Sequence variants of a minibinder against an actinomycete PPM-type phosphatase domain

The surface covered by the binder was built around the target's β-strands, whose backbone groups were open to strand pairing and whose side chains formed a largely hydrophobic patch. A neighbouring helix added both nonpolar and acidic side chains. The target was a PPM-type phosphatase domain-containing protein from Actinomycetes, possibly a single domain of it, and the binder was an 81-residue minibinder.

Target sequence: MQRALLYDQRTPPSTVLAHLDQALEAITDQHVTTACLARIEPAQQGTWTLRWSTAGHPPPLLLTPDHQARYLHADPDLPLGVDVTQPRNDHTHTMPAGATVIFYTDGLIEHPKHPVETGLERLAALVTEHAALPLHDFVDALADHHPSNGHDDIAILALRTPRT

Starting binder sequence: LLLLPIGPMIQIGPRTRIVEADDPRADERTLTAISPDGAIIRLRRERLPSGRWRVHALVEADGGTLEIEIAEANEEAARRI

Predicted complex (target, then binder):
């Protein structure tokens, strides 16, 4: 079911998720899934705008250029496959120069012995600990230090804006 | 540029032109594309010794170069870059 839909760059992420939700309802019985879809766009003065929408997924994690980690809070919309009539929301954030935003699968924060909130806190701490690394090494550190129980479904996407 | 993190991936839309691509072979592949708004996207995919995939992308625009790093996307997600 994880088929990416091809859209031009003007389609808002919330609209893409709504189209995917409708397509899921039309094709399958009841398959509930979470998703986060984001677009990164250049903006004026060399800045970048992040626009995203979530369907039941935890928020993206922002690492500021002064190495503070915080989740980009937005109340998540319902997961896909629950109610196609619910409106979906876009959120925006102007990325500071030299900032990093991290998107992740649930496997990075879930552990059988810990609540999800603990996983979120551990991820934020891990991101802060490795904040000074070049992006490749940063992602390696996150992937190597996730709470392992044989979970194969981890994936990490990190995006870093230029410092200038 | 669209990111689809049901499994994180970079998706190149249908209006992005592929300018250069390596043949899909064993452990490393590169691709260069131009987005509709003129940004140059350079991707490199490699297979790690663990068997997981790593994707590195640079997005070059007037404001500088944005870096993207993806760890362990399934083969389908890495291909959609």
């Amino acid at each position: 079911m994880q088929r990416a839909l091809l859209y031009d760059q003007r389609t808002p992420p919330s609209t893409v998720l709504a189209h995917l939700d409708q397509a899921l309802e039309a094709i399958t019985d009841q398959h509930v899934t979470t998703a986060c879809l984001a677009r990164i766009e250049p903006a004026q003065q060399g800045t970048w705008t992040l626009r995203w929408s979530t369907a039941g997924h935890p928020p993206p994690l922002l690492l500021t250029p002064d190495h503070q980690a915080r989740y980009l809070h937005a109340d998540p919309d319902l997961p896909l496959g629950v109610d196609v009539t619910q409106p979906r929301n876009d959120h925006t954030h102007t990325m500071p120069a030299g900032a990093t935003v991290i998107f992740y699968t649930d496997g990075l924060i879930e552990h059988p012995k810990h609540p999800v909130e603990t996983g979120l806190e551990r991820l934020a701490a891990l991101v802060t600990e490795h904040a000074a690394l070049p992006l490749h090494d940063f992602v390696d550190a996150l992937a190597d230090h996730h709470p392992s129980n044989g979970h194969d479904d981890i994936a990490i996407l990190a995006l870093r804006t230029p410092r200038t | 540029l669209l990111l689809l993190p049901i499994g994180p991936m970079i998706q190149i839309g249908p209006r992005t032109r592929i300018v250069e691509a390596d043949d899909p072979r064993a452990d490393e592949r590169t691709l260069t594309a131009i987005s509709p708004d003129g940004a140059i996207i350079r991707l490199r995919r490699e297979r790690l010794p663990s068997g997981r995939w790593r994707v590195h992308a640079l997005v070059e625009a007037d404001g500088g170069t944005l870096e993207i790093e993806i760890a362990e996307a399934n083969e389908e997600a890495a291909r959609r870059i």

All structures and changes in binding came from computational prediction, with nothing measured at the bench. Each design added mutations to the current lead, the best binder up to that point.

In the starting model, the binder's first strand lay along target A35 to I40, while its seventh strand paired with the backbone of target I156, A158 and R160. Binder L66, I68 and I70 rested on the hydrophobic patch, and binder R54 formed a salt bridge with target D140.

Design 1, L1P+R54E, was predicted to bind far more weakly than the start. Binder L1 had rested against target I40, and binder R54 had paired with target D140. The variant could not be placed reliably, so its contacts were unknown. Glutamate would plausibly repel the aspartate, and proline could disturb the end of the strand, but the two effects were not separated.

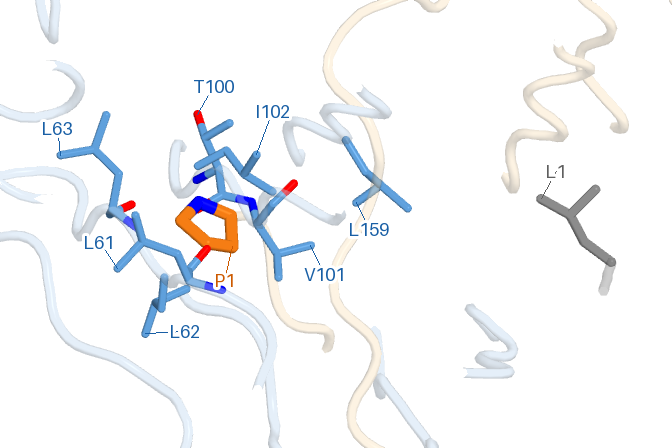
L1P, with the variant laid onto the earlier design's pose, showing the old side chain in gray, the new one in orange and target residues including L61, I102 and L159 in blue. The close-ups each come from a single predicted structure, whose polar contacts are dashed; the description keeps to bonds found in a majority of the models.

Design 2 carried L3Y+A73N, and predicted binding was greatly improved. Binder A73 had made no lasting contact, whereas asparagine hydrogen-bonded to the backbone of target D152 and I154 and lay against target D153. Tyrosine at position 3 gave up the leucine's contacts with target A38 and L157. The binder also shifted, bringing its R52 to target D140 and A143. The contacts pointed to the asparagine as the likelier contributor, although neither mutation was tested alone. This design became the current lead.

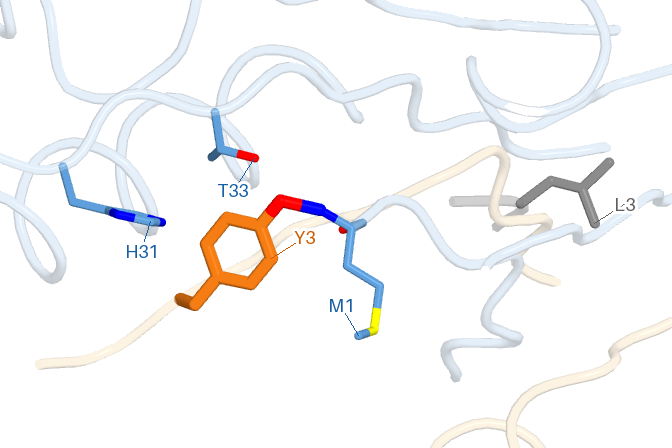
L3Y near target M1, H31 and T33, with the old binder laid onto the new pose.

With L4S+I6F, design 3 had reduced predicted binding and was set aside. Binder L4 had only grazed target H31, and serine was similarly peripheral beside target T34 and C36. Phenylalanine reached target M1, but the binder moved and position 6 lost its backbone hydrogen bond to target C36. Poorer strand pairing may have been the cost.

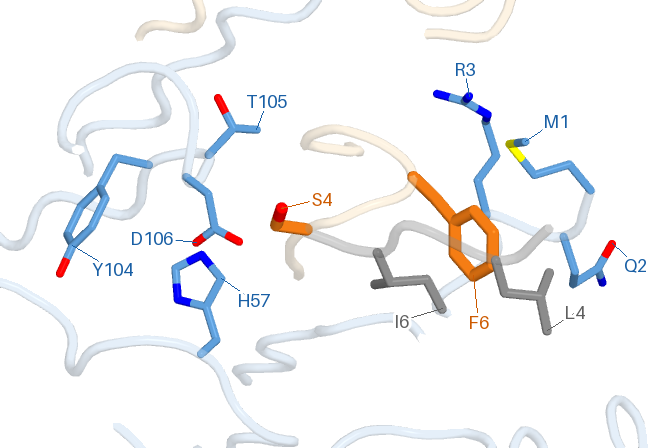
L4S+I6F with target residues including M1, Q2, H57 and T105.

Design 4 combined Y3L+D62P+E72I and was predicted to bind more tightly. Leucine at position 3 restored the backbone hydrogen bond to target A38, and a shift in pose brought binder L66 against target P162. Position 62 stayed off the interface, and position 72 still only brushed target I154 and A155. The recovered pairing was a plausible cause, though proline might also have stiffened its loop and isoleucine favored its strand. All three mutations were carried forward.

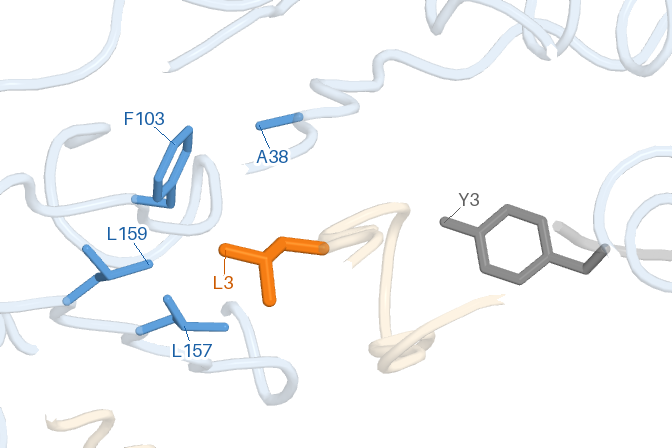
Y3L beside target A38, F103, L157 and L159, with the old binder laid onto the new pose.

In design 5, L3I+T65V left predicted binding essentially unchanged. Isoleucine sat loosely by target L37 and A38 without the leucine's backbone hydrogen bond, and valine, like threonine, stayed at the fringe near target P162. A new contact between binder N74 and target D153 may have offset the lost bond. Design 4 remained the current lead.

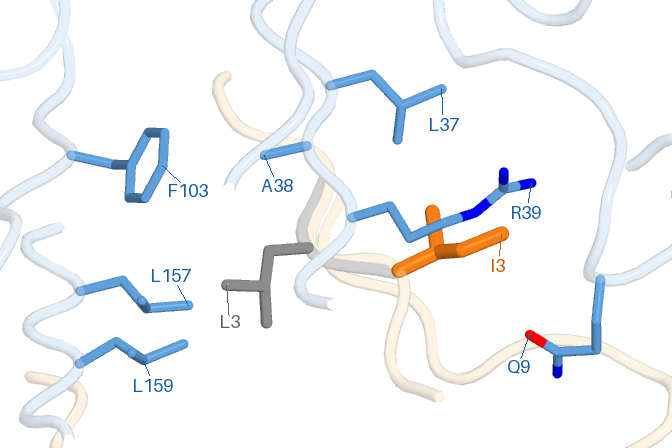
L3I among target residues including L37, A38, F103 and L157.

The P8H+G13I+D37W mutations of design 6 were predicted to be tolerated, with no clear gain, and were not kept. Tryptophan settled against target P42 and W48, where aspartate had hardly reached the former. Position 8 traded a glancing contact with target D153 for one with target T105, position 13 stayed clear of the target, and binder L66 lost target P162. Extra packing at this rim did not make the combination better.

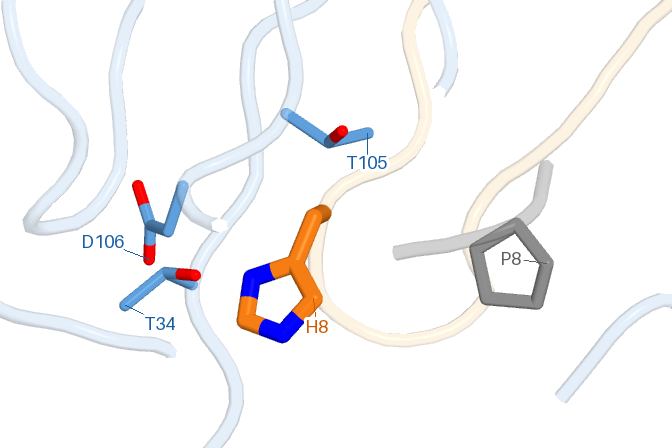
P8H near target T34, T105 and D106, with the old binder laid onto the new pose.

Design 7 introduced L1Y+E69H+N73V, and predicted binding was much weaker. Tyrosine lost the leucine's backbone hydrogen bond and packing with target I40. Histidine still lay on the target helix but lacked the glutamate's hydrogen bond to target H136. Valine kept the main-chain pairing with target I154, yet its nonpolar side chain could not replace the asparagine's hydrogen bonds to that loop. Binder L66 also lost target T161 and P162, and binder R15 approached the like-charged target R10. Any of these changes could have contributed.

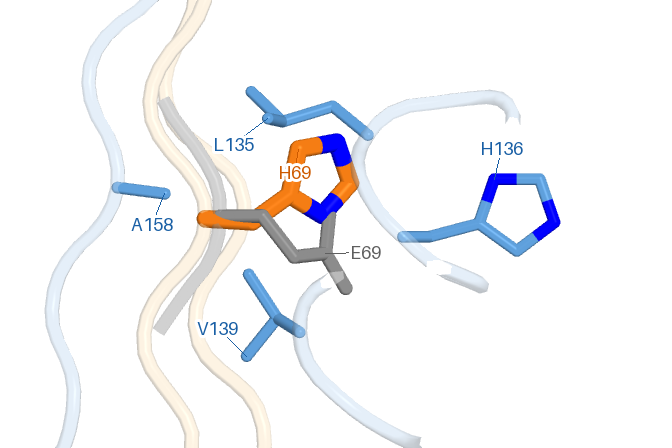
E69H with target L135, H136, V139 and A158.

Design 8, I6W+E67W, showed reduced predicted binding. Position 6 moved from light contact with target L20, T34 and A35 onto target Q2. Position 67 kept its backbone pairing with target R160, but its packing switched from target L135 to that arginine. The bulky rings may have suited these strand positions poorly, even though binder L3 and P8 gained contacts with target F103 and A155, respectively.

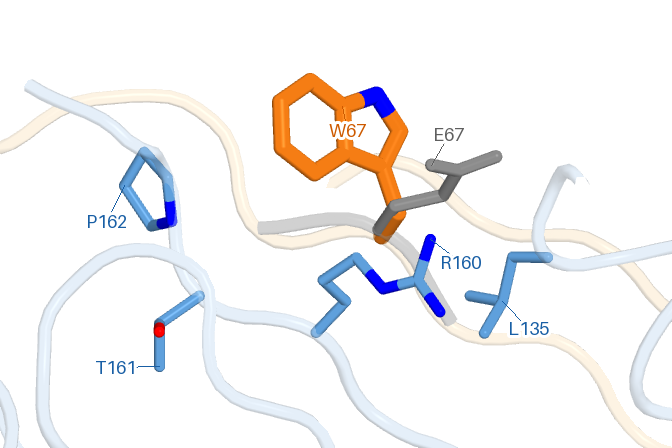
E67W with target L135, R160, T161 and P162.

The pairing E67W+I70W in design 9 was predicted to be damaging. Both tryptophans preserved the earlier contacts, position 67 with target L135 and R160 and position 70 with target L157. Only the contact between binder L66 and target P162 disappeared, so the contacts explained little of the decline.

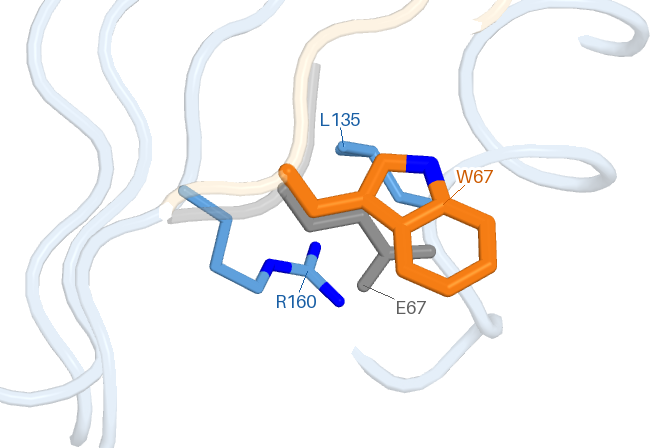
E67W beside target L135 and R160.

Design 10 contained I6F+L66F and was predicted to bind more weakly. Phenylalanine at 66 met the same target residues as leucine, including I40, W48 and L159, while phenylalanine at 6 turned to target Q2. The binder shifted, picking up contacts with target F103, T33 and D153 but separating its A61 from target W48. One possible reading was that the larger ring at 66 disturbed an already snug fit.

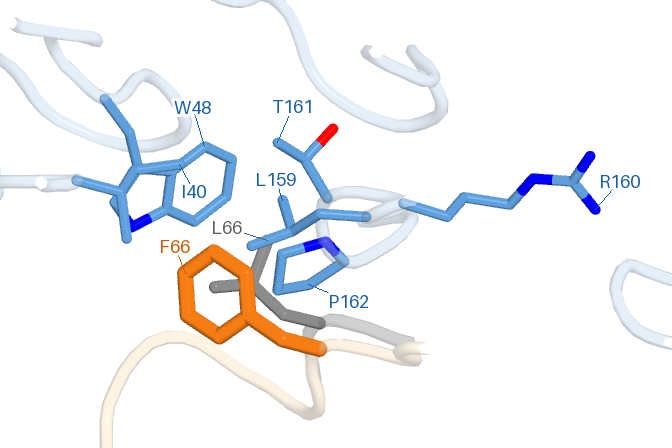
L66F among target residues including I40, W48, L159 and P162.

For L3V+N73K, design 11, predicted binding was reduced, leaving design 4 as the current lead. Valine retained the backbone bond to target A38 and added packing with target F103 and L157. Lysine kept the main-chain pairing with target I154 but lost the asparagine's packing and its side-chain hydrogen bonds to target D152 and I154. Together with designs 2 and 7, this suggested that a short amide suited that loop.

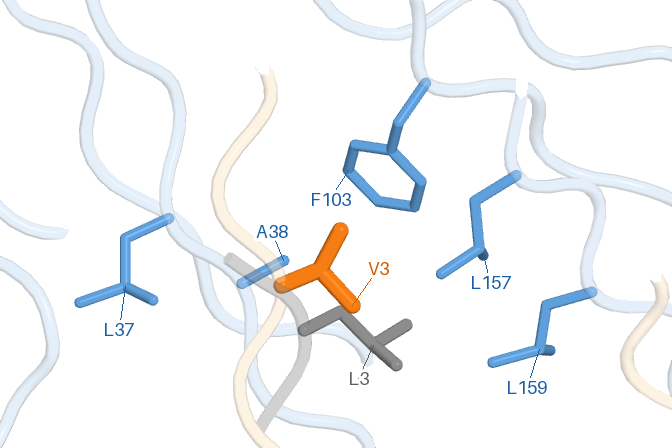
L3V with target L37, A38, F103, L157 and L159.

Design 12 brought in L2E+P5I, and predicted binding was stronger. Where leucine had only skimmed target R39, glutamate lay against it and formed a salt bridge. Isoleucine turned the proline's marginal contacts into a backbone hydrogen bond with target C36 and packing against target F103. Proline has no backbone NH, so replacing it probably let the strand pair further, and binder G7 now bonded to target T34. Binder L4 and R15 also reached target L5 and Q9, respectively, while binder L66 lost target P162. This became the current lead.

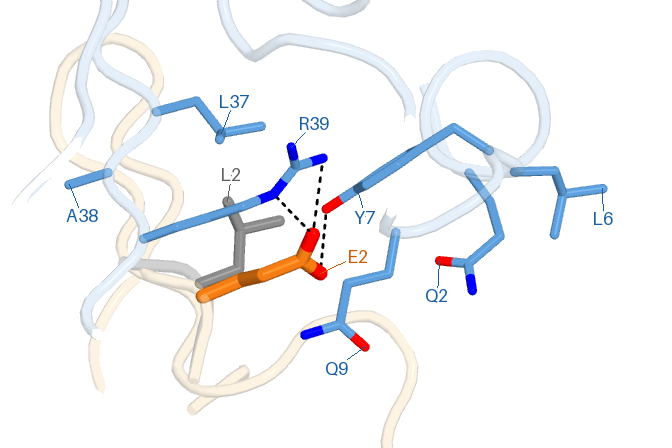
L2E with target residues including Y7, Q9, A38 and R39.

In design 13, A39E+E69F was predicted to be advantageous, and both mutations were carried forward. Phenylalanine covered target L135, H136 and V139 as glutamate had, keeping the backbone bond to target A158 but losing the hydrogen bond to the histidine. Position 39 had no persistent target contact before or after. An aromatic ring was chemically reasonable on this partly nonpolar face, but the contacts did not establish the source of the gain.

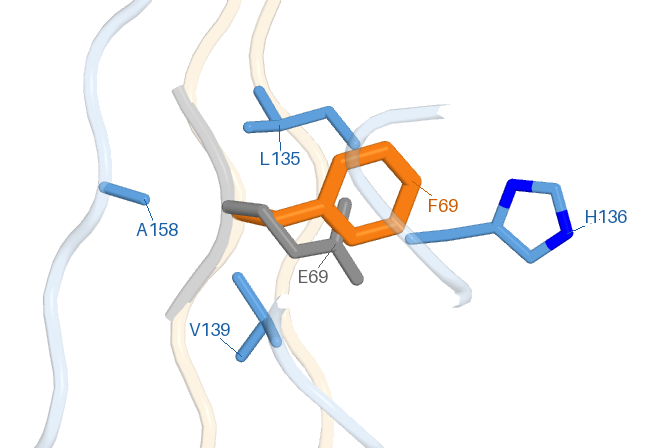
E69F against target L135, H136, V139 and A158.

Design 14, L3M+L4H+E67W, had sharply reduced predicted binding. In the current lead, binder L3 nestled among target I40, F103 and L157, binder L4 lay on target L37, and binder E67 touched target L135. No dependable binding mode emerged for the variant. Disruption of the first strand's hydrophobic packing was a possible cause, and E67W had also appeared in two weaker designs.

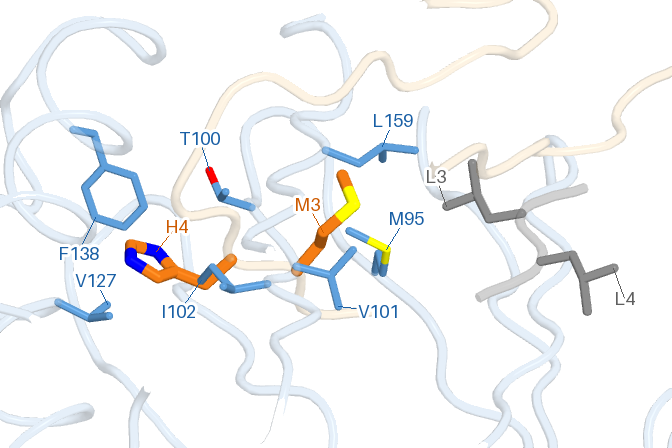
L3M+L4H, with the variant laid onto the earlier design's pose, near target residues including V101, I102, F138 and L159.

With I6F+F69E, design 15 was predicted to bind about as tightly as the current lead and was not adopted. Phenylalanine replaced the isoleucine's faint contacts with packing on target M1, L24, T33 and L80. Glutamate at 69 kept the helix contacts and backbone pairing, while binder E2 gained a hydrogen bond to target Y7 and binder I5 reached target H57. A ring at position 6 could therefore be accommodated in this background.

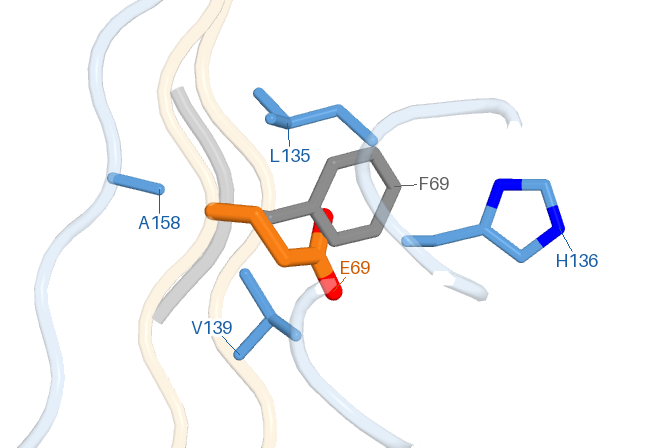
F69E with target L135, H136, V139 and A158.

Design 16 carried V19I+F69E, and predicted binding was effectively unchanged, so neither mutation was kept. Position 19 remained away from the target. Glutamate at 69 retained the packing and regained its hydrogen bond to target H136, and binder E2 again engaged target Y7. Two neutral designs with this reversal argued against crediting phenylalanine alone for the gain in design 13.

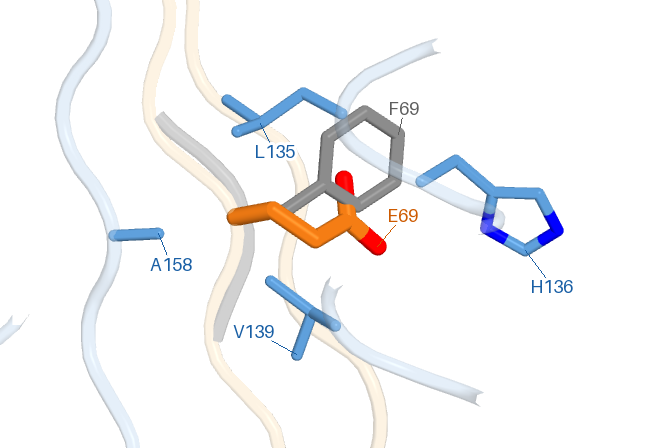
F69E beside target L135, H136, V139 and A158.

Design 13 ranked best overall, with a confidently modelled interface and far stronger predicted binding than the start. It differed from the starting binder by L2E+P5I+A39E+D62P+E69F+E72I+A73N.

Final binder sequence: LELLIIGPMIQIGPRTRIVEADDPRADERTLTAISPDGEIIRLRRERLPSGRWRVHALVEAPGGTLEIFIAINNEEAARRI

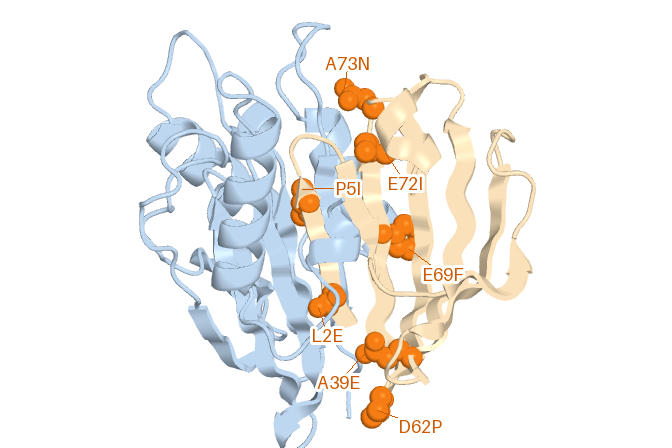
The whole final complex, with the target in pale blue, the binder in pale orange and the side chains that differ from the start as orange spheres.

The predictions favored a binder that paired its backbone with two stretches of the target, T34 to I40 and I154 to R160. Because mutations always came in groups, the preferences at single positions were inferences. Along the binder's first strand, the favored pattern was leucine at 1, 3 and 4, an acid at 2 facing target R39, and a hydrophobic residue with a free backbone NH at 5. On the seventh strand, it was aliphatic side chains at 66, 68 and 70 over the hydrophobic patch and either phenylalanine or glutamate at 69, followed by asparagine at 73 to bond with the target loop. Binder arginines at 52 and 54 complemented the acidic helix around target D140 and D144.

The predictions disfavored combinations that reversed the charge at binder position 54, replaced the leucines at 1 or 4, removed the asparagine at 73, or put large aromatic rings at 66, 67 or 70. Aromatic residues at position 6 were at best tolerated.